# Tuning a nanobody against a Streptomyces protein

The target is a carboxymuconolactone decarboxylase family protein from Streptomyces.

Target sequence: MTSSDGGGERPADTLPGYRTAQDVAGEEAVQRFVDALGPVGGHVADLVIEVVFGKLHGRPGMSHTEREIITLAVLAALGGAEEQLTMHLCISHRLGISPAKVIEVFAHTGAYAGFPRAVNAVETAKRFYGDLGMLPLEQQQH

Starting nanobody, numbered sequentially rather than by an antibody scheme: EVQLVESGGGVVQPGGSLRLSCVASRIISSDYNIAWYRQTPGNQRDWLATIRPGDRANYADSVKGRFTVSRDNAKNTVYLQMNSLRPEDTALYYCRDLMFSYWGQGTLVTVSS

This is the structural model for those sequences.
């Protein structure tokens, strides 16, 4: 029962969606995601790559940016997923989603999922953008 | 598992220079954000500088003009060059990948007056 040593097929690097994951999140981020889960949850990493990137992000009709906005809103609404929210803030930045738009996503989410969750998401965004040296954000309003 | 290891700390005189290294076992590209922080006893970690894709860098006002962050992708290393060091720069220095929220052990810098 040695699937991990089964001939070096790293399912992640040959999976449908691997290139799309690299395009959306970055080559290094995908490699680190795979490496972090590999010892325990390699099949979970495979499912994320195949389903999220291979099946969903690859579909026409909605851009990677639009899908990432949905992901941010869902993670904010769920709460308790700060590591995943931070990862997706990094992805959103890579995709060119402005900090102002991210804050609007969380504000909008608050109206439907509760403002405590929205405030927590804004605080997470504040830490992320602060760590990028982008605070204050006033200049993005224009 | 990917780890970031800080090194290059030591004791220097005021006005001196020191270069810190942040080495990753598996980071081999320039599309990630690496930030430097420092911490003095009894205080929270302070953000100092971040290097972003395309080698763009942002700095905290307290270190701008004195510290420079750079990367060498061939060595999987990000550097923090610290010039014109002052006793108040004495701290434990950390690097962190902004996508993953893990902290290393840090490297100690002491600027003796």
């Amino acid at each position: 029962m040695t699937s991990s040593d089964g001939g070096g097929e790293r399912p992640a690097d040959t999976l449908p969606g691997y290139r799309t994951a690299q395009d959306v999140a970055g080559e290094e981020a995908v490699q680190r995601f795979v490496d972090a889960l590999g010892p325990v949850g390699g099949h979970v990493a495979d499912l994320v790559i195949e389903v999220v990137f291979g099946k969903l992000h690859g579909r026409p009709g909605m851009s990677h940016t639009e899908r990432e906005i949905i992901t941010l809103a869902v993670l904010a609404a769920l709460g308790g997923a700060e590591e995943q929210l931070t990862m997706h803030l990094c992805i959103s930045h890579r995709l060119g989603i402005s900090p102002a738009k991210v804050i609007e996503v969380f504000a909008h989410t608050g109206a439907y999922a509760g403002f405590p969750r929205a405030v927590n998401a804004v605080e997470t965004a504040k830490r992320f953008y602060g760590d990028l040296g982008m605070l204050p954000l006033e200049q993005q309003q224009h | 598992e990917v780890q970031l290891v800080e090194s290059g700390g030591g004791v220097v005189q005021p006005g001196g220079s020191l270069r810190l290294s942040c080495v990753a076992s598996r980071i081999i590209s320039s599309d990630y954000n690496i930030a430097w922080y420092r911490q003095t006893p009894g205080n929270q970690r302070d953000w100092l500088a971040t290097i972003r894709p395309g080698d763009r860098a942002n700095y905290a006002d307290s270190v701008k003009g004195r510290f420079t962050v750079s990367r060498d992708n061939a060595k999987n290393t990000v550097y923090l060059q610290m010039n014109s060091l002052r006793p108040e720069d004495t701290a434990l220095y950390y690097c962190r990948d902004l996508m993953f929220s893990y902290w290393g052990q840090g490297t100690l810098v002491t600027v003796s007056s």

All structures and binding outcomes here are computed predictions, not laboratory measurements.

## Round 1: S29I, Y32W and L98T

Are S29I, Y32W and L98T together good or bad for predicted binding? Very bad, so the starting design remains the incumbent.

In that design, S29 and Y32 of CDR1 meet the target's E28 through a hydrogen bond and packing, respectively, while L98 of CDR3 rests on the target's D131 and L132. The variant has no reliable pose. Isoleucine cannot make serine's side-chain hydrogen bond and threonine is less oily than leucine, but no single substitution can be blamed.

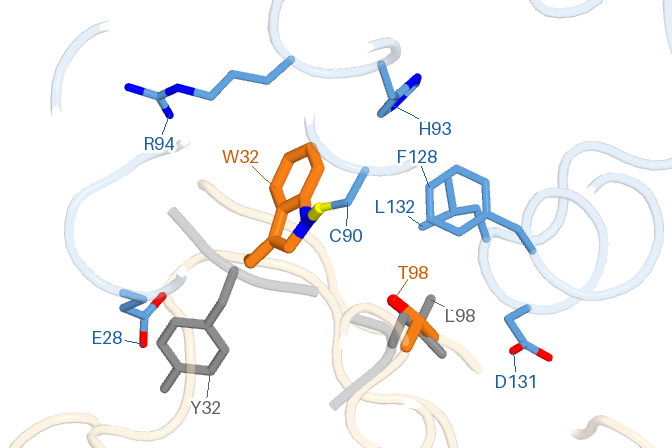
L98T and Y32W near the target's E28, D131 and L132, with old side chains in gray, new ones in orange and target residues in blue. Dashes in these pictures mark polar contacts in a single prediction; the description keeps to bonds found in a majority of the models.

## Round 2: L98V

Is the nanobody predicted to bind better with L98V? Yes, and the variant becomes the incumbent.

Valine keeps leucine's packing on the target's D131 and L132. In CDR2, the binder's N58 gains a hydrogen bond to the backbone of that L132, while its R52 stops packing there. The shorter hydrophobic side chain may let the nanobody settle more comfortably on this patch.

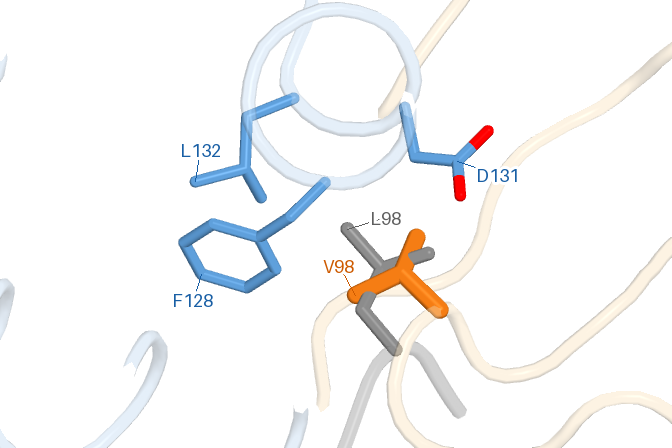
L98V beside the target's F128, D131 and L132.

## Round 3: D31I and Y32F

If D31I and Y32F were the only differences from the incumbent, would predicted binding stay the same? No, it would fall sharply.

In the incumbent's CDR1, D31 only grazes the target's E28, while Y32 packs against it. The substitutions remove a charge and a hydroxyl, and the model no longer places the nanobody with confidence. The modest old contacts do not explain so large a loss.

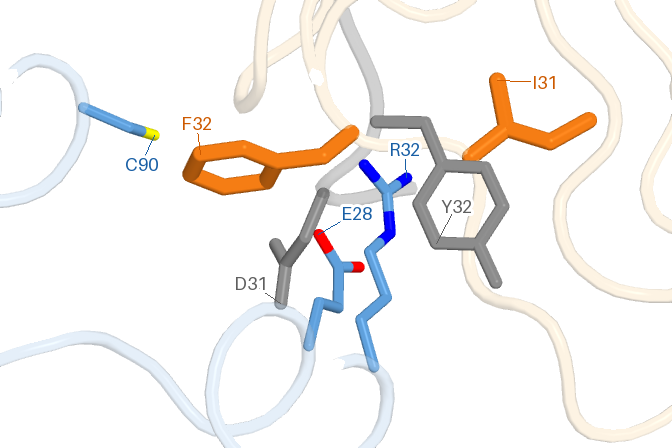
Y32F and D31I near the target's E28, R32 and C90.

## Round 4: A35V and F100W

Does the variant with A35V and F100W outperform the incumbent in modelled binding? No, it underperforms.

Binder position 35, in CDR1, just brushes the target's D131 as either alanine or valine. In CDR3, F100 packs on the target's R32, whereas tryptophan hardly reaches it. The larger ring may fit poorly, though valine could also contribute.

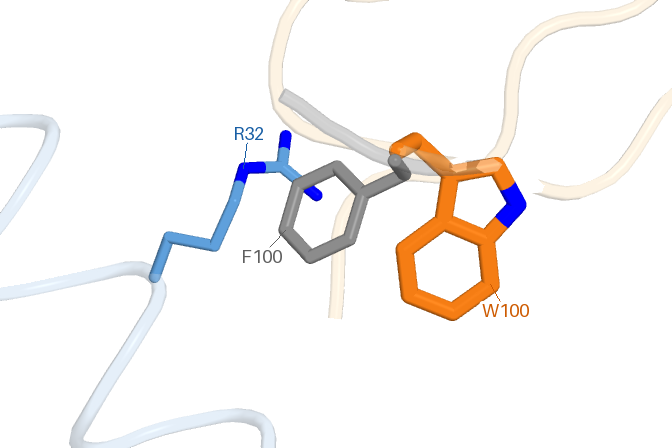
F100W beside the target's R32.

## Round 5: Y32V and F100Y

Is the variant with Y32V and F100Y predicted to be a poorer binder? No, about equivalent, and the incumbent stays.

The binder's V32 still packs on the target's E28, and Y100 still lies against the target's R32. The binder's V2 also packs on that arginine, and its D31 gains a hydrogen bond to the target's E27 backbone. In this pairing, at least, position 32 manages without an aromatic ring.

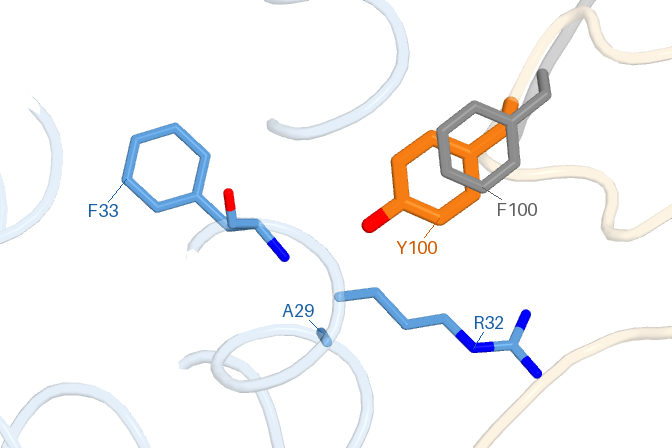
F100Y near the target's A29, R32 and F33.

## Round 6: R52L

Is R52L good or bad for predicted binding? Neither, so it is not kept.

This CDR2 arginine only skims the target's H93, L132 and M134, and leucine skims L132 alone. Elsewhere, the binder's R26 gains a salt bridge to the target's E28 but nears the like-charged R32, and the binder's N58 loses its packing on the target's G133. These shifts may cancel out.

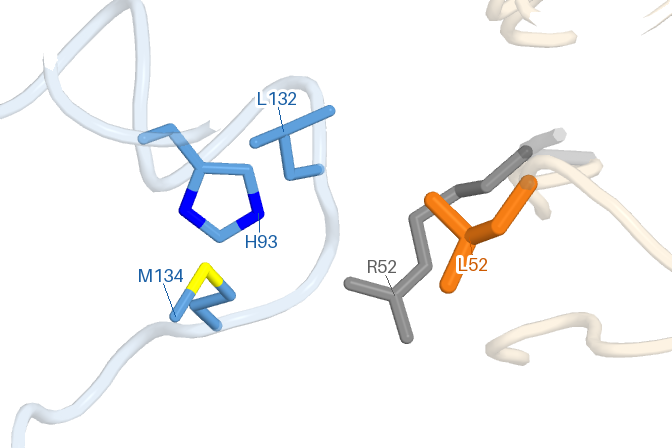
R52L near the target's H93, L132 and M134.

## Round 7: P53F, V98I and F100Y

Is the nanobody predicted to bind better with P53F, V98I and F100Y? No, worse.

In CDR2, P53 has no lasting contact, while phenylalanine reaches the target's R94. The binder's I98 adds the target's F128 to its existing partners, D131 and L132, and Y100 stays on the target's R32. These added contacts do not explain the decline. Extra bulk at 98 would fit with valine beating leucine earlier, but this round cannot isolate it.

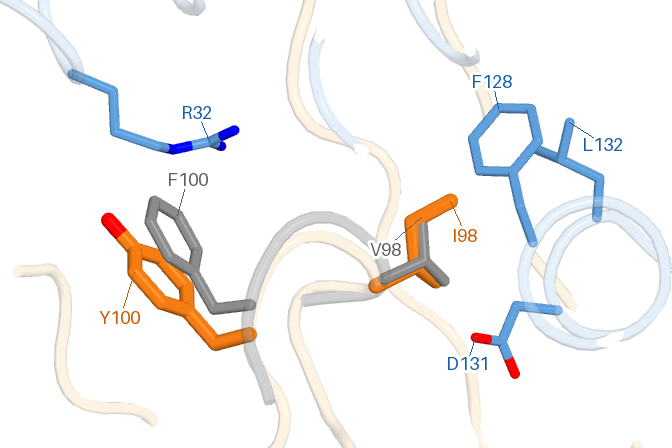
V98I and F100Y with the target's R32, F128, D131 and L132.

## Round 8: D31K, Y32N and A35H

With D31K, Y32N and A35H as the only changes, would predicted binding hold steady? No, it would drop steeply.

No dependable pose emerges. Near the target's E28, the binder reverses a charge at 31 and loses the ring that packed at 32. Histidine also adds bulk at 35, where alanine lightly touched the target's D131. Any of these could be responsible.

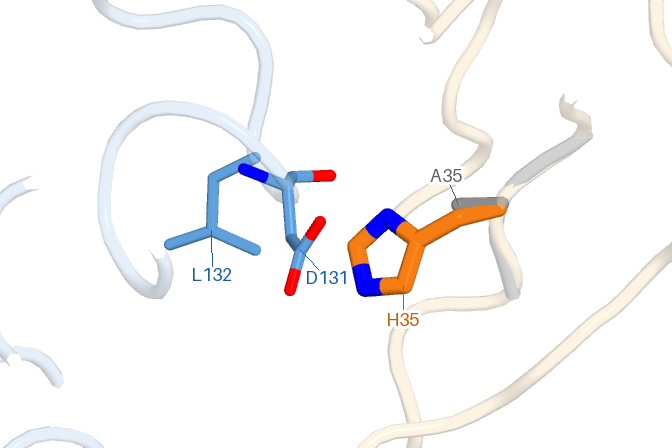
A35H laid onto the earlier design's pose, near the target's D131 and L132.

## Round 9: T50D

Does the T50D variant outperform the incumbent in predicted binding? No, it falls far short.

T50, in CDR2, hydrogen-bonds to the backbone of the target's D131 and packs on L132. With aspartate, the model finds no convincing pose. A likely reason is that this close-fitting site suits a small, neutral side chain and accommodates a charge poorly.

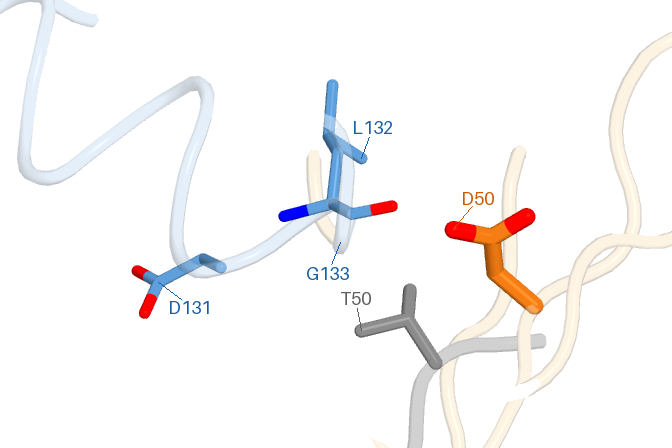
T50D near the target's D131, L132 and G133.

## Round 10: F100Y

Is the F100Y variant a poorer binder in the model? No, it is roughly equivalent, and F100 stays.

Tested alone, tyrosine packs on the target's R32 just as phenylalanine does. The ring appears to do the work, with the hydroxyl adding little. That makes F100Y an unlikely cause of the loss in round 7.

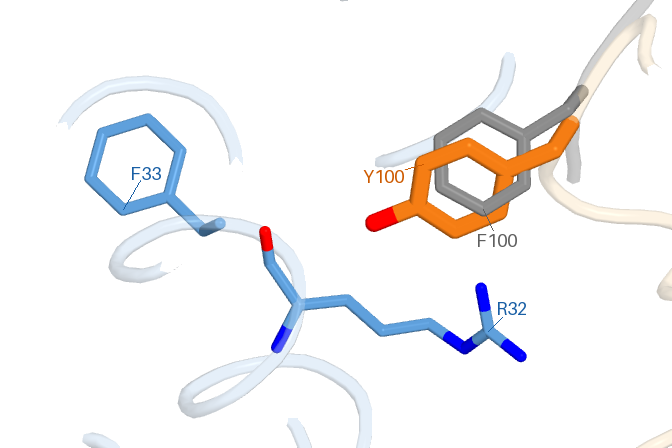
F100Y beside the target's R32 and F33.

## Round 11: Y32L, N33G and V98N

Are Y32L, N33G and V98N good or bad for computed binding? Very bad.

In the incumbent, Y32 packs on the target's E28, N33 of CDR1 on L132, and V98 on both D131 and L132. The variant cannot be placed reliably. Removing the side chain at 33 while making 98 polar may strip support from the target's L132, though the three effects cannot be separated.

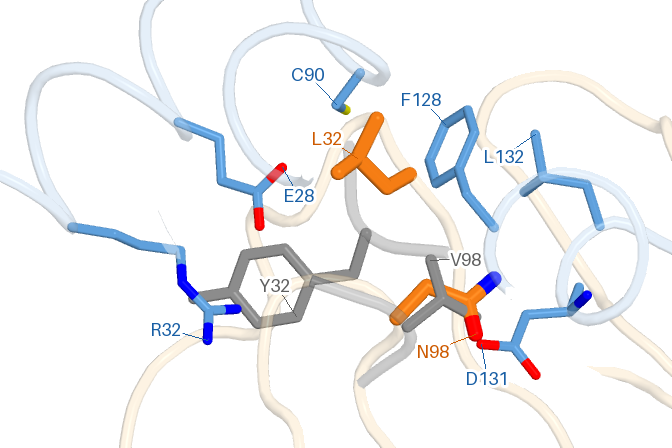
Y32L and V98N laid onto the earlier design's pose, near the target's E28, F128, D131 and L132.

## Round 12: N33M, P53F and D55N

Is the nanobody predicted to bind better with N33M, P53F and D55N? Yes, and all three carry into the new incumbent.

Where the binder's N33 packed only on the target's L132, methionine also reaches C90 and F128, a hydrophobic patch suited to its long, flexible side chain. The binder's F53 adds packing on the target's R94, while position 55, in CDR2, makes no steady contact either way. The binder's R52 and R96 gain some packing, and its W47 and N58 lose some. Methionine is an attractive explanation, but the credit belongs to the set.

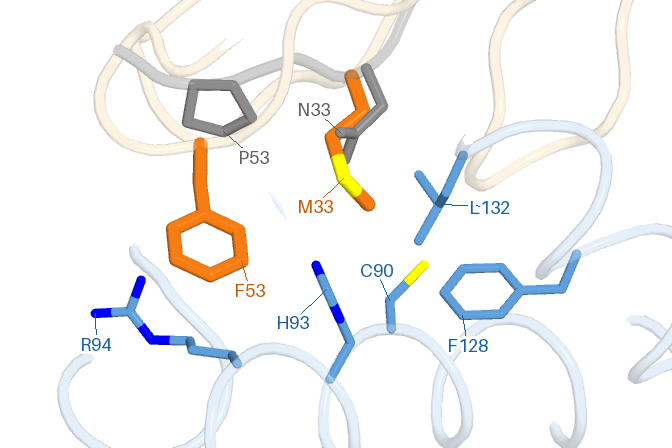
N33M and P53F with the target's C90, H93, R94, F128 and L132.

## Round 13: D31R and R96Y

If only D31R and R96Y differed from the incumbent, would predicted binding be unchanged? No, it would be far weaker.

The binder's D31 now packs on the target's G26, hydrogen-bonds to the E27 backbone and forms a salt bridge with R94. Arginine trades all that for a salt bridge with E27. In CDR3, tyrosine keeps R96's packing on the target's D131 but loses its salt bridge. One new charge pair apparently cannot make up for these losses.

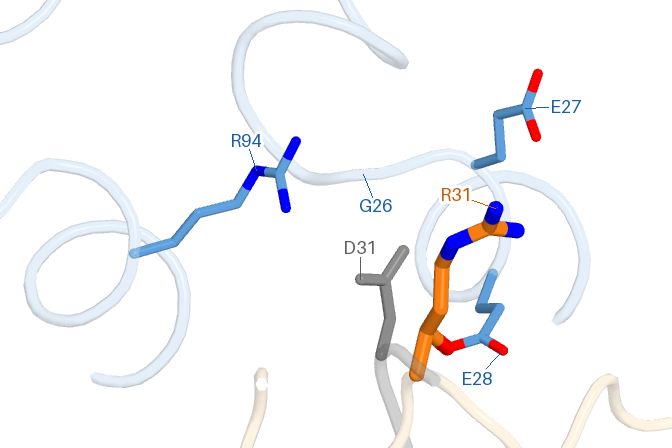
D31R among the target's G26, E27, E28 and R94.

## Round 14: M33E, T50A and R96M

Does the variant with M33E, T50A and R96M beat the incumbent at modelled binding? No, it does far worse.

Glutamate brings a charge to the position that faced the target's C90, F128 and L132. Alanine cannot make T50's hydrogen bond to the target's D131 backbone, and methionine cannot make R96's salt bridge to that aspartate. No trustworthy pose remains, and each change is a plausible cause.

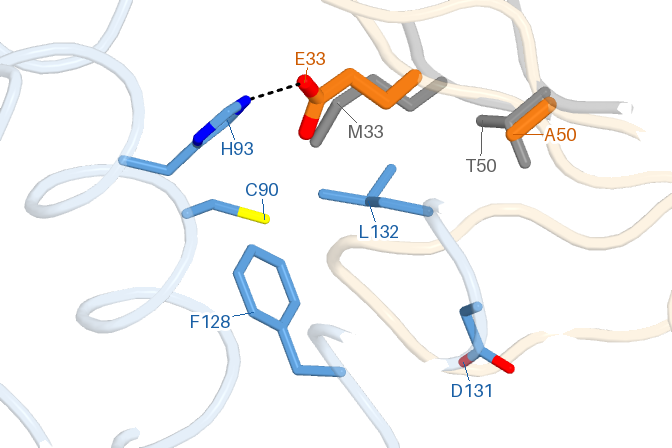
M33E and T50A near the target's C90, F128, D131 and L132.

## Round 15: Y32R, M33A and R96K

Is the variant with Y32R, M33A and R96K expected to be a poorer binder? Yes, it is.

The binder's new arginine keeps tyrosine's packing on the target's E28 and adds a salt bridge, but sits close to the target's own positive R32. The binder's K96 preserves the salt bridge to the target's D131. Alanine at 33 loses the target's C90 and F128 and scarcely meets L132, while the binder's F53 comes off the target's R94. Lost packing and charge repulsion may outweigh the gains.

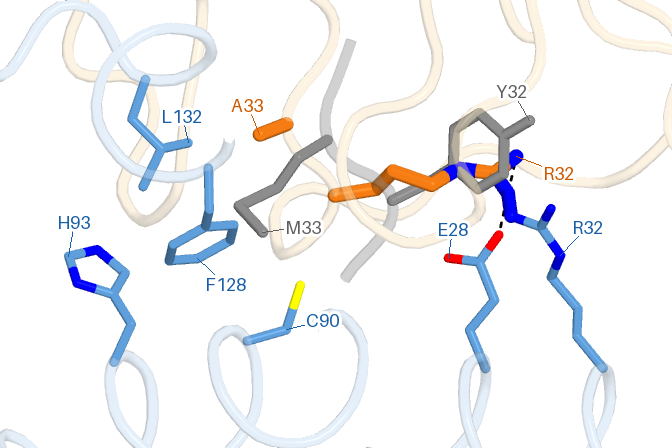
Y32R and M33A near the target's E28, R32, C90, F128 and L132.

## Round 16: D31G and D97K

Are D31G and D97K good or bad for predicted binding? Very bad.

The incumbent's D31 forms a salt bridge with the target's R94, and its D97, in CDR3, forms one with the target's R32. Glycine removes the first acid, and lysine turns the second into a like charge. The model finds no secure pose, plausibly because both pairings go at once.

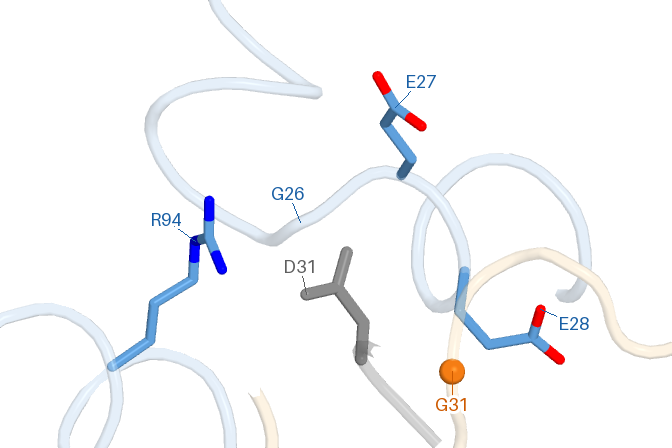
D31G laid onto the earlier design's pose, near the target's G26, E27, E28 and R94.

## Round 17: S29T and R52L

Is the nanobody predicted to bind better with S29T and R52L? Yes, and this pair makes the new incumbent.

Binder position 29 only grazes the target's E28 with either residue, and position 52 packs on the target's L132 before and after, so the contacts do not explain the gain. Leucine is a natural partner for another leucine, but R52L was neutral in round 6. The benefit could come from S29T, the pair or the changed surroundings.

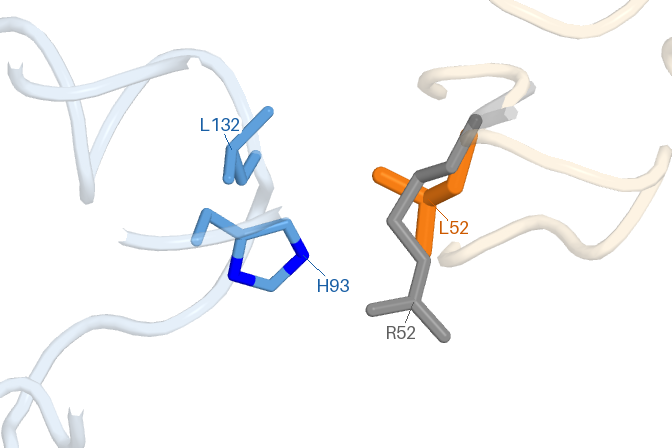
R52L beside the target's H93 and L132.

## Round 18: T50K

If T50K were the only difference from the incumbent, would predicted binding remain the same? No, it would decrease greatly, so T50 stays.

Lysine replaces the threonine that hydrogen-bonds to the target's D131 backbone and packs on L132, and the pose becomes unreliable. Since aspartate also fares badly here, the sign of the charge is probably less important than losing a compact, neutral hydrogen-bonding group.

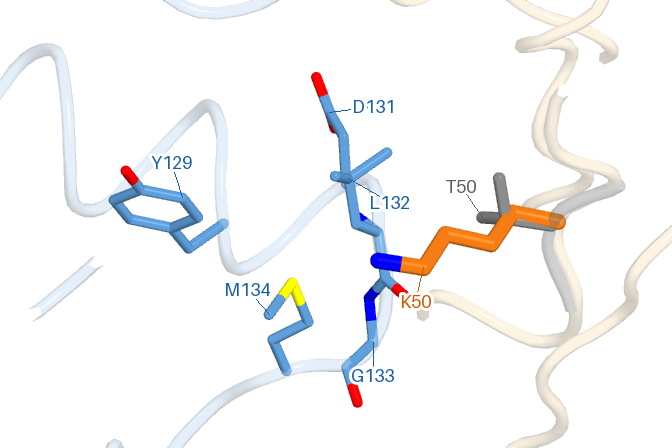
T50K laid onto the earlier design's pose, near the target's D131, L132 and G133.

## The best design

The best design comes from round 17 and carries S29T, N33M, R52L, P53F, D55N and L98V. It is predicted to bind far better than the start, with a confidently modelled interface.

Its sequence: EVQLVESGGGVVQPGGSLRLSCVASRIITSDYMIAWYRQTPGNQRDWLATILFGNRANYADSVKGRFTVSRDNAKNTVYLQMNSLRPEDTALYYCRDVMFSYWGQGTLVTVSS

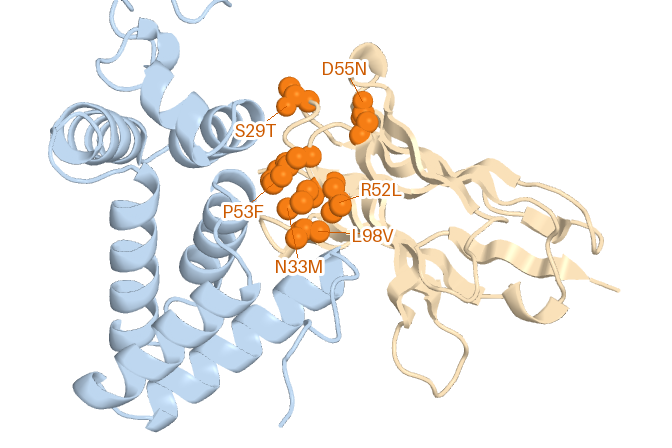
The whole final complex, with the target in pale blue, the binder in pale orange and side chains that differ from the start as orange spheres.

## What this target wants

The predictions favor a polar grip on the target's D131 and the backbone around it. The binder's R96 supplies a salt bridge, while Y37, W47, T50 and N58 supply hydrogen bonds. Position 50 is best kept as threonine, since either charge there is enough to lose the modelled pose.

Next door, the target's C90, F128 and L132 favor well-sized hydrophobic partners, supplied by the binder's M33, L52, V98 and M99. Only valine over leucine at 98 is a gain shown in isolation. The binder's F53 extends the packing to the target's H93 and R94.

The target's arginines are met by acids, with the binder's D31 facing R94 and its D97 facing R32. That R32 also takes a phenylalanine or tyrosine ring from binder position 100, while the binder's Y32 packs on it and on the target's E28.

The predictions argue against removing the binder's charges at 31, 96 or 97, shrinking or charging 33, making 98 polar, or putting tryptophan at 100. Those warnings all come from combined substitutions, so they are less certain than the case for keeping T50.